Client: The site on this target, a DUF5675 domain-containing protein from Gammaproteobacteria, is mostly strands, with oily side chains lying beside glutamine, histidine and arginine. How can a nanobody cover the nonpolar surface while satisfying the polar groups?

The target sequence: MRKVVLQRFESSDFGTLGHVFIDGKLFCLSMEPPERNNKTNQSCIPAGQYRCIWHRSPRYGWVYLVTGVPGRGHILIHPGNLGGDTFKGLKTHTKGCLLLGRRSGWLGKQRAVLISRPTVKKFYQAMGRKGFMLDIQGDLLCGN

The starting nanobody: EVQLVESGGGLVQAGGSLRLSCVASGITVSTSALAWYRQPPGNERDWVATIYRSITFYADSVKGRFTVSRDNAKNTLYLQMNSLEPEDTATYYCWDFYRDIWGQGTLVTVSS

A model of the two together, with the target as the first chain:
Amino acid sequence: MRKVVLQRFESSDFGTLGHVFIDGKLFCLSMEPPERNNKTNQSCIPAGQYRCIWHRSPRYGWVYLVTGVPGRGHILIHPGNLGGDTFKGLKTHTKGCLLLGRRSGWLGKQRAVLISRPTVKKFYQAMGRKGFMLDIQGDLLCGN
Amino acid sequence: EVQLVESGGGLVQAGGSLRLSCVASGITVSTSALAWYRQPPGNERDWVATIYRSITFYADSVKGRFTVSRDNAKNTLYLQMNSLEPEDTATYYCWDFYRDIWGQGTLVTVSS
């Protein structure tokens, strides 16, 4: 079973950026919502280890599902750019799901991951639509 | 301009050791996501090791024998290679993830 490490390195009201490693090989960047104590629809999910399975979402089609998240369901790995705090009037493409991109940058005034749809497609291909273990590690709990 | 320059390759007998260097300019190695790759003769580039901050990863084929590290004052990435085997013969490259930039490589030949 392949191992994926998501190492968070920056967190702010604009969301939580991370590096994604597949079997130790640096693959892409990630975006999640800000750290808000695992509050549903507001927060990135807790650091820890999760089994991910190939799953059919009515909204997104075939994607990866992050299973076993305490108190959370429907945490997916899917395309998107932004993870801003909507309670502070910022735009988001995620309420807890993991978004992937090749580069970081800005969309308007918000921190973003870029080139998301192609990156997510490459991630699905690299994982072979097989189950894997995701290890989310948090070095930074607050942003600048 | 970002440049990566590898050195320290050469001919070594099986069981021997070498330390490769990758001197960086235009980026800061202490905050960069960097990797070592190698290309055996007639083959594709294979991943060897990754370093980002305190995190290191190694390919199974080199784990326990190779160590990646850096010297922040010299802005240099290192690969310490111990217990070398003929299968380790390759051109070794350093790679910067953020800019997708490669060095020109340094050749390591391990004789039996």

Consultant: That depends on the size and chemistry of each side chain. All structures and outcomes here are predictions from models, untested by experiment. Numbering is sequential along each chain and follows no antibody scheme.

Initially, the binder's CDR2 lies across the target's Val5, Gln7, Phe9, His19, Phe21 and Gly24. Its CDR3 reaches His19, the stretch from Leu26 to Leu29, and Arg102, while framework residues touch Gly24 and Lys25.

Client: The first trial puts leucine in place of both Phe97 and Tyr98 in the binder's CDR3. What happens?

Consultant: The modelled interface deteriorates sharply, leaving no reliable binding pose. Phe97 lies against the target's Leu26, Phe27, Cys28, Leu29 and Arg102, and its backbone hydrogen-bonds to Arg102. Tyr98 touches and hydrogen-bonds to the target's His19. Leucine offers neither a flat ring nor a hydroxyl, but this trial cannot apportion the blame.

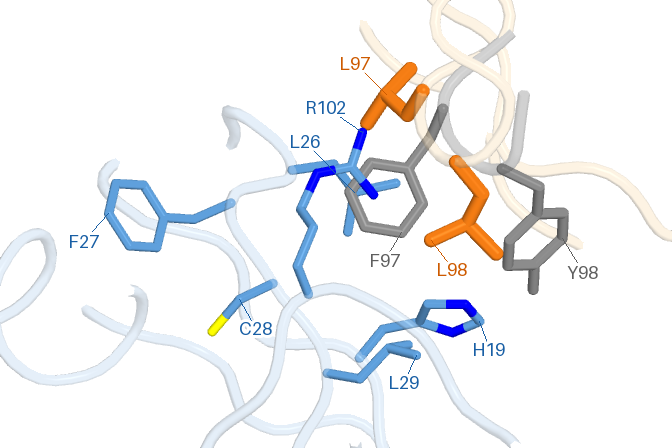
Leucines at binder positions 97 and 98, laid onto the earlier pose near His19, Leu26 to Leu29 and Arg102, with old side chains gray, new ones orange and target residues blue. Each close-up shows one of several predicted models, with close polar atoms joined by dashes; the description keeps to bonds found in a majority of the models.

Client: What about serine in place of Tyr52, with leucine in place of Ile55, in CDR2?

Consultant: The pair is expected to help and becomes the current lead. Tyr52 rests on the target's Phe9 and His19, whereas Ser52 hydrogen-bonds to Gln7 and His19, adds a backbone bond to Gln7 and touches Phe21. Leu55 keeps the contact with Gln7 and reaches Gln137, and the binder's Arg53 now meets Phe9. A small hydroxyl plausibly suits these polar partners, though the replacements share the credit here.

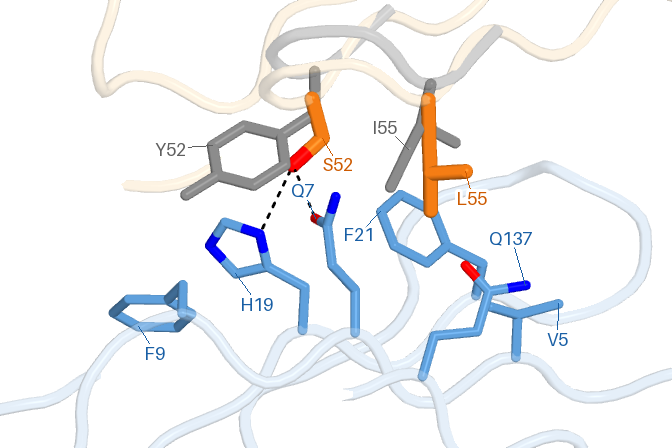
Ser52 and Leu55 with the target's Val5, Gln7, Phe9, His19, Phe21 and Gln137.

Client: And tyrosine in place of Ser52, keeping Leu55?

Consultant: That is expected to hurt badly, and no dependable pose emerges. Tyrosine holds its hydroxyl much farther from the backbone, so it probably cannot reproduce serine's bonds to the target's Gln7 and His19.

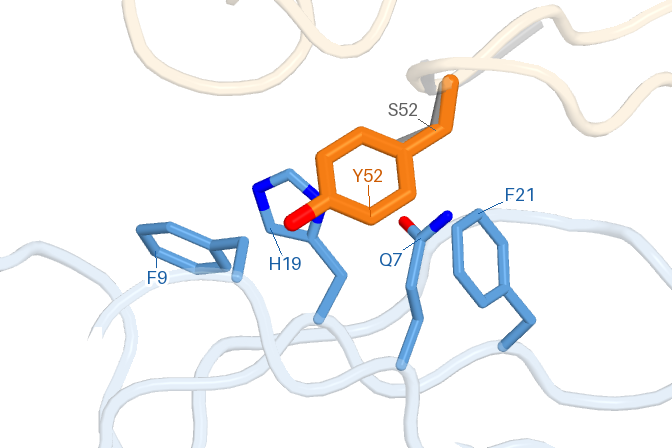
Tyrosine at binder position 52, laid onto the earlier pose beside Gln7, Phe9, His19 and Phe21.

Client: How does arginine in place of the binder's Ser54 fare?

Consultant: The modelled interface deteriorates. Ser54 only grazes the target's Gln7, while arginine extends to Leu140. That new contact may not repay the cost of restraining a long, charged side chain.

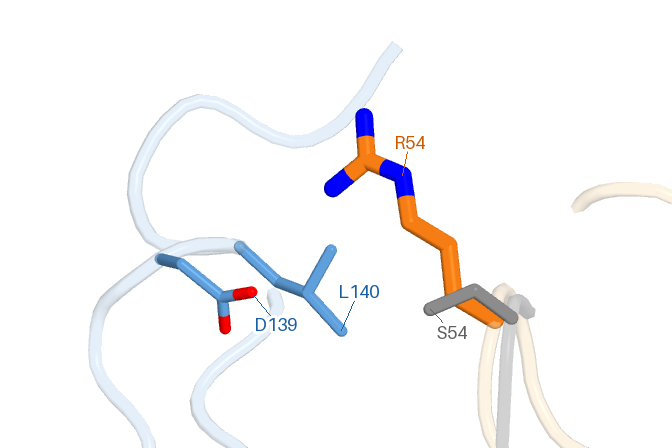
Arginine at binder position 54 near the target's Asp139 and Leu140.

Client: Suppose the binder has serine in place of Arg53 and asparagine in place of Asp100.

Consultant: Together they are expected to hurt greatly, and the pose becomes uncertain. Arg53 lies on the target's Phe9, which serine is probably too short to cover. Asp100 just brushes the target's Arg102, and asparagine would remove any charge attraction there. Either loss could matter.

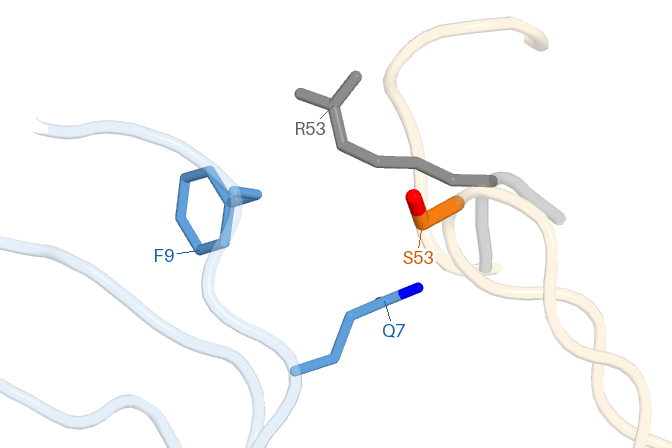
Serine at binder position 53, laid onto the earlier pose near Gln7 and Phe9.

Client: What about histidine in place of Arg53, plus arginine in place of Phe97?

Consultant: The modelled interface deteriorates severely, with no credible placement for the binder. Histidine has less reach toward the target's Phe9, and Arg97 would bring positive charge to a largely nonpolar patch beside the target's Arg102. Both are plausible causes.

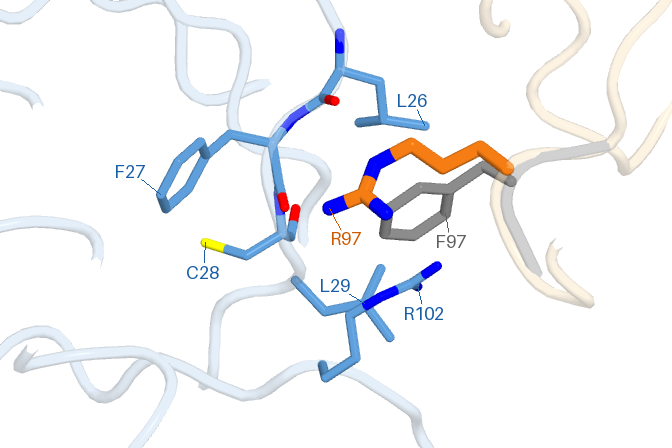
Arginine at binder position 97, laid onto the earlier pose by Leu26 to Leu29 and Arg102.

Client: What does threonine in place of Tyr98 do on its own?

Consultant: It is expected to hurt a great deal, and the binder has no settled pose. In the current lead, Tyr98 hydrogen-bonds to the target's His19 and lies against His19 and Leu29. Threonine also has a hydroxyl, but presumably lacks the necessary length and ring surface.

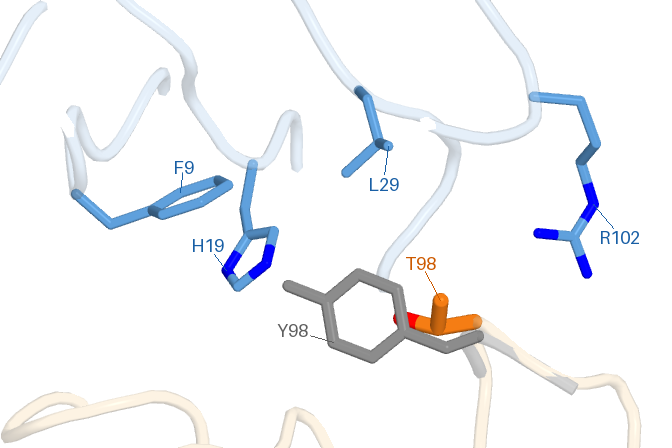
Threonine at binder position 98, laid onto the earlier pose with Phe9, His19, Leu29 and Arg102.

Client: And methionine in place of Thr50, in CDR2?

Consultant: The modelled interface deteriorates drastically, to the point that no pose can be trusted. Thr50 touches the target's Phe21 and hydrogen-bonds to the backbone of Gly24. Methionine cannot donate that bond through its side chain, and its length may crowd the spot.

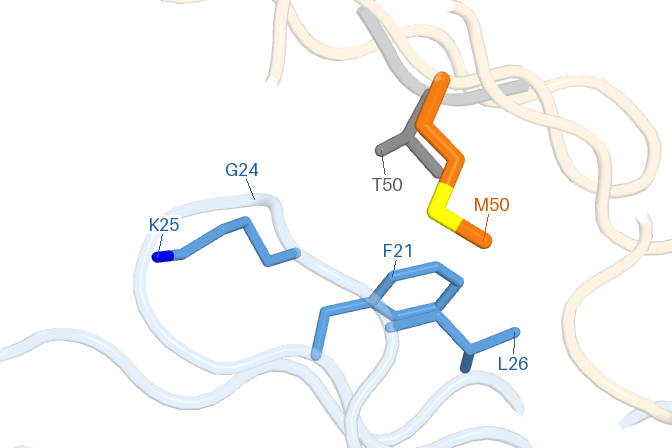
Methionine at binder position 50, laid onto the earlier pose near Phe21 and Gly24 to Leu26.

Client: How about valine in place of Phe97?

Consultant: This is expected to hurt heavily, leaving the binder's position unresolved. Valine is nonpolar but short, and probably cannot span the target's Leu26 to Leu29 as the ring does.

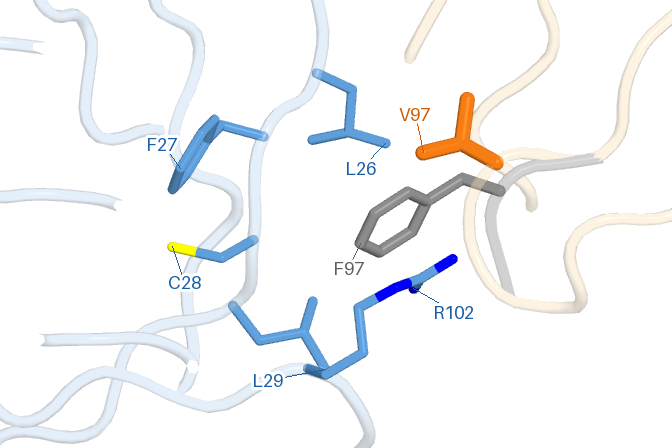
Valine at binder position 97, laid onto the earlier pose by Leu26 to Leu29 and Arg102.

Client: And leucine in place of Phe97, with Tyr98 retained?

Consultant: The modelled interface again deteriorates sharply, without a convincing pose. Even a larger aliphatic side chain does not substitute, which suggests that this patch of the target needs the ring's broad, flat shape as well as its oiliness.

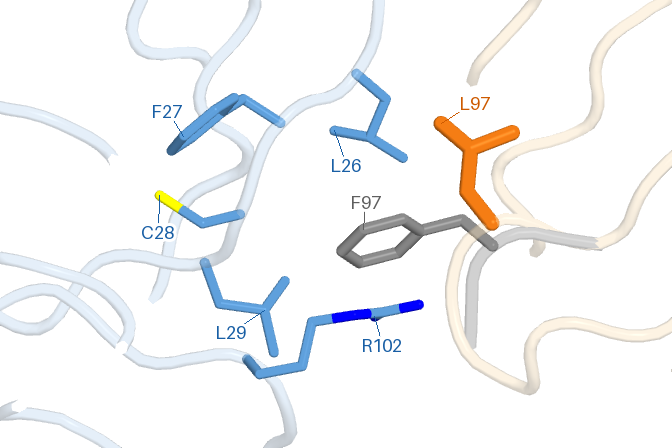
Leucine at binder position 97, laid onto the earlier pose by Leu26 to Leu29 and Arg102.

Client: What happens with serine in place of Thr50?

Consultant: The modelled interface improves, and this becomes the current lead. Serine preserves the contact with the target's Phe21 and the bond to the Gly24 backbone. Elsewhere, the binder's Ala33 now meets His19, and its Trp95 meets Leu26. Shedding a methyl group may let the surfaces settle closer, consistent with methionine's poor showing.

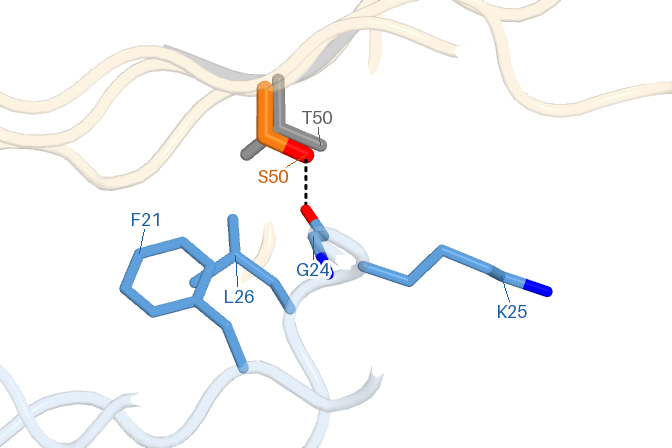
Serine at binder position 50 with the target's Phe21, Gly24, Lys25 and Leu26.

Client: And arginine in place of Ser30, in CDR1?

Consultant: It is expected to help, so it joins the current lead. Neither side chain makes a lasting contact with the target, so the contacts do not explain the gain.

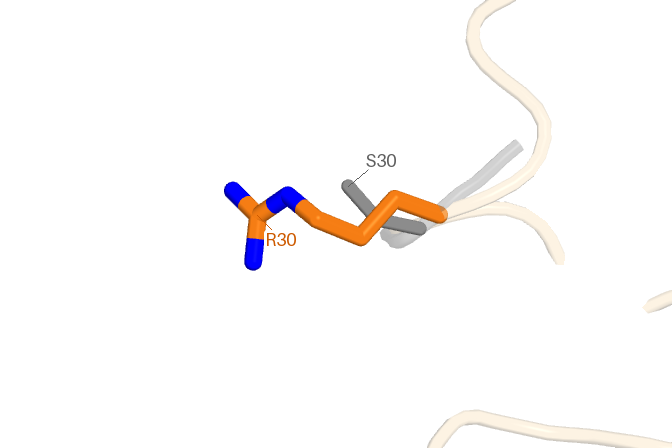
Arginine at binder position 30, with no target residue close enough to draw.

Client: In this background, what does tyrosine in place of Ser52 do?

Consultant: The modelled interface deteriorates greatly. This time there is a pose to inspect: Tyr52 rests on the target's Phe9 and His19, and the binder's Phe97 also touches His19, but serine's hydrogen bonds to Gln7 and His19 are gone. The added packing apparently cannot make up for them.

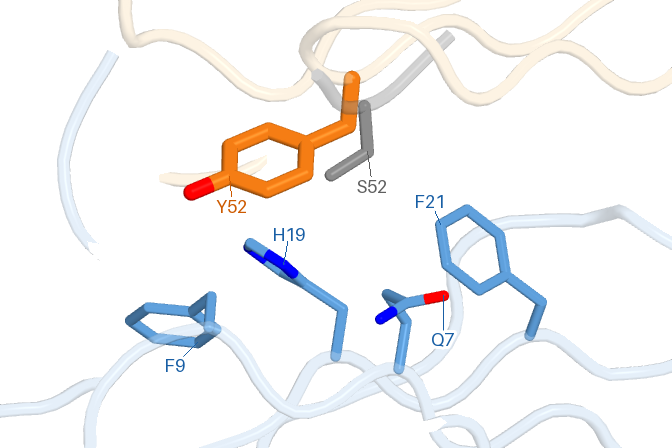
Tyrosine at binder position 52 among the target's Gln7, Phe9, His19 and Phe21.

Client: What about isoleucine in place of Leu55?

Consultant: That is expected to hurt. Both isomers touch the target's Gln7 and Phe21, and the binder's Tyr98 even regains contact with Leu29, so the contacts give no clear reason. Branching next to the backbone may suit this loop less well.

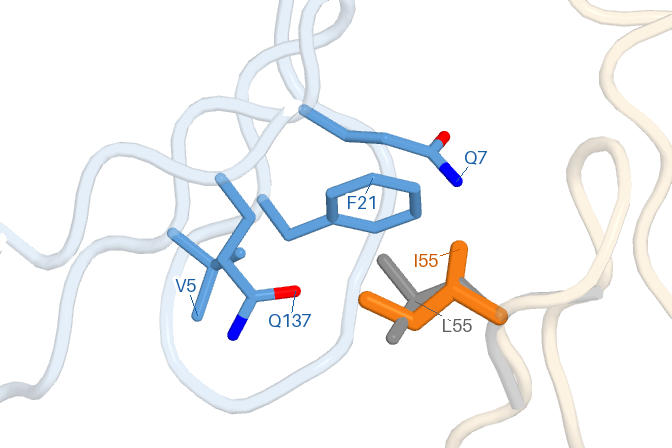
Isoleucine at binder position 55 near the target's Val5, Gln7, Phe21 and Gln137.

Client: And tyrosine in place of Ser52, together with phenylalanine in place of Tyr98?

Consultant: The pair is expected to hurt severely, and no reliable pose remains. Both replacements remove a hydroxyl from where it bonds to the target's His19, and Ser52 also serves Gln7. Since Tyr52 alone is very damaging, this does not establish how much the Tyr98 hydroxyl matters.

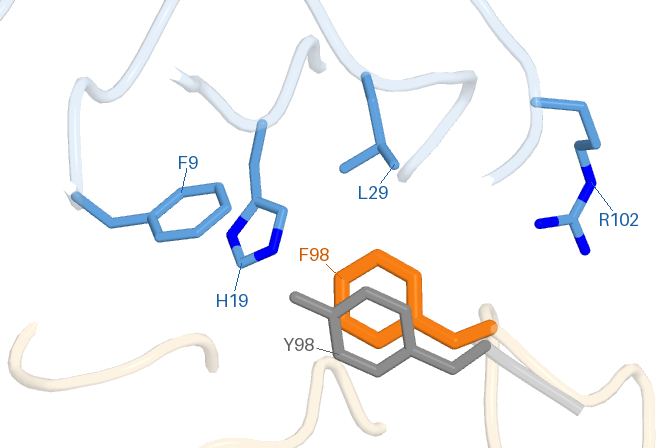
Phenylalanine at binder position 98, laid onto the earlier pose with Phe9, His19, Leu29 and Arg102.

Client: Which design comes out best overall?

Consultant: The one carrying Arg30, Ser50, Ser52 and Leu55. Its modelled interface improves greatly on the start and is predicted with confidence.

Its sequence: EVQLVESGGGLVQAGGSLRLSCVASGITVRTSALAWYRQPPGNERDWVASISRSLTFYADSVKGRFTVSRDNAKNTLYLQMNSLEPEDTATYYCWDFYRDIWGQGTLVTVSS

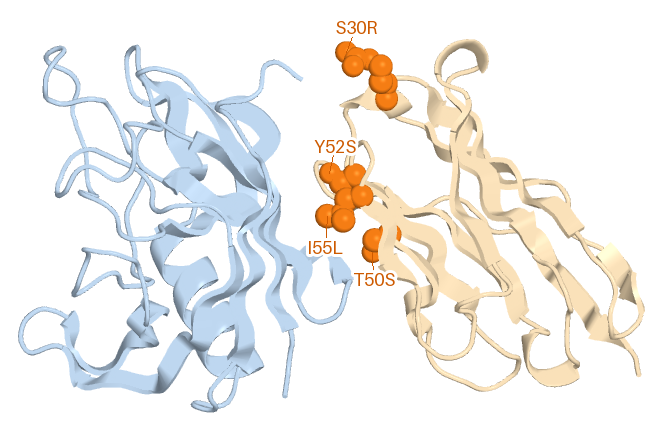
The final complex, with the target pale blue, the binder pale orange and side chains that differ from the start as orange spheres.

Client: So what does this target want from a binder?

Consultant: The predictions favor aromatic rings in CDR3: Phe97 across the target's Leu26 to Leu29 and Arg102, and Tyr98 against His19. In CDR2 they favor small hydroxyls, with Ser50 bonding to the Gly24 backbone and Ser52 to Gln7 and His19, plus leucine at 55 over Gln7 and Phe21. Arginine at 30 is favored for unclear reasons.

The binder's Ala33, Trp47, Phe57 and Trp95 supply further packing, although no trial varies them, and Arg53 covers the target's Phe9 but is never replaced alone. The predictions argue against aliphatic residues at 97, threonine at 98, bulk at 50 or 52, arginine at 54 and isoleucine at 55.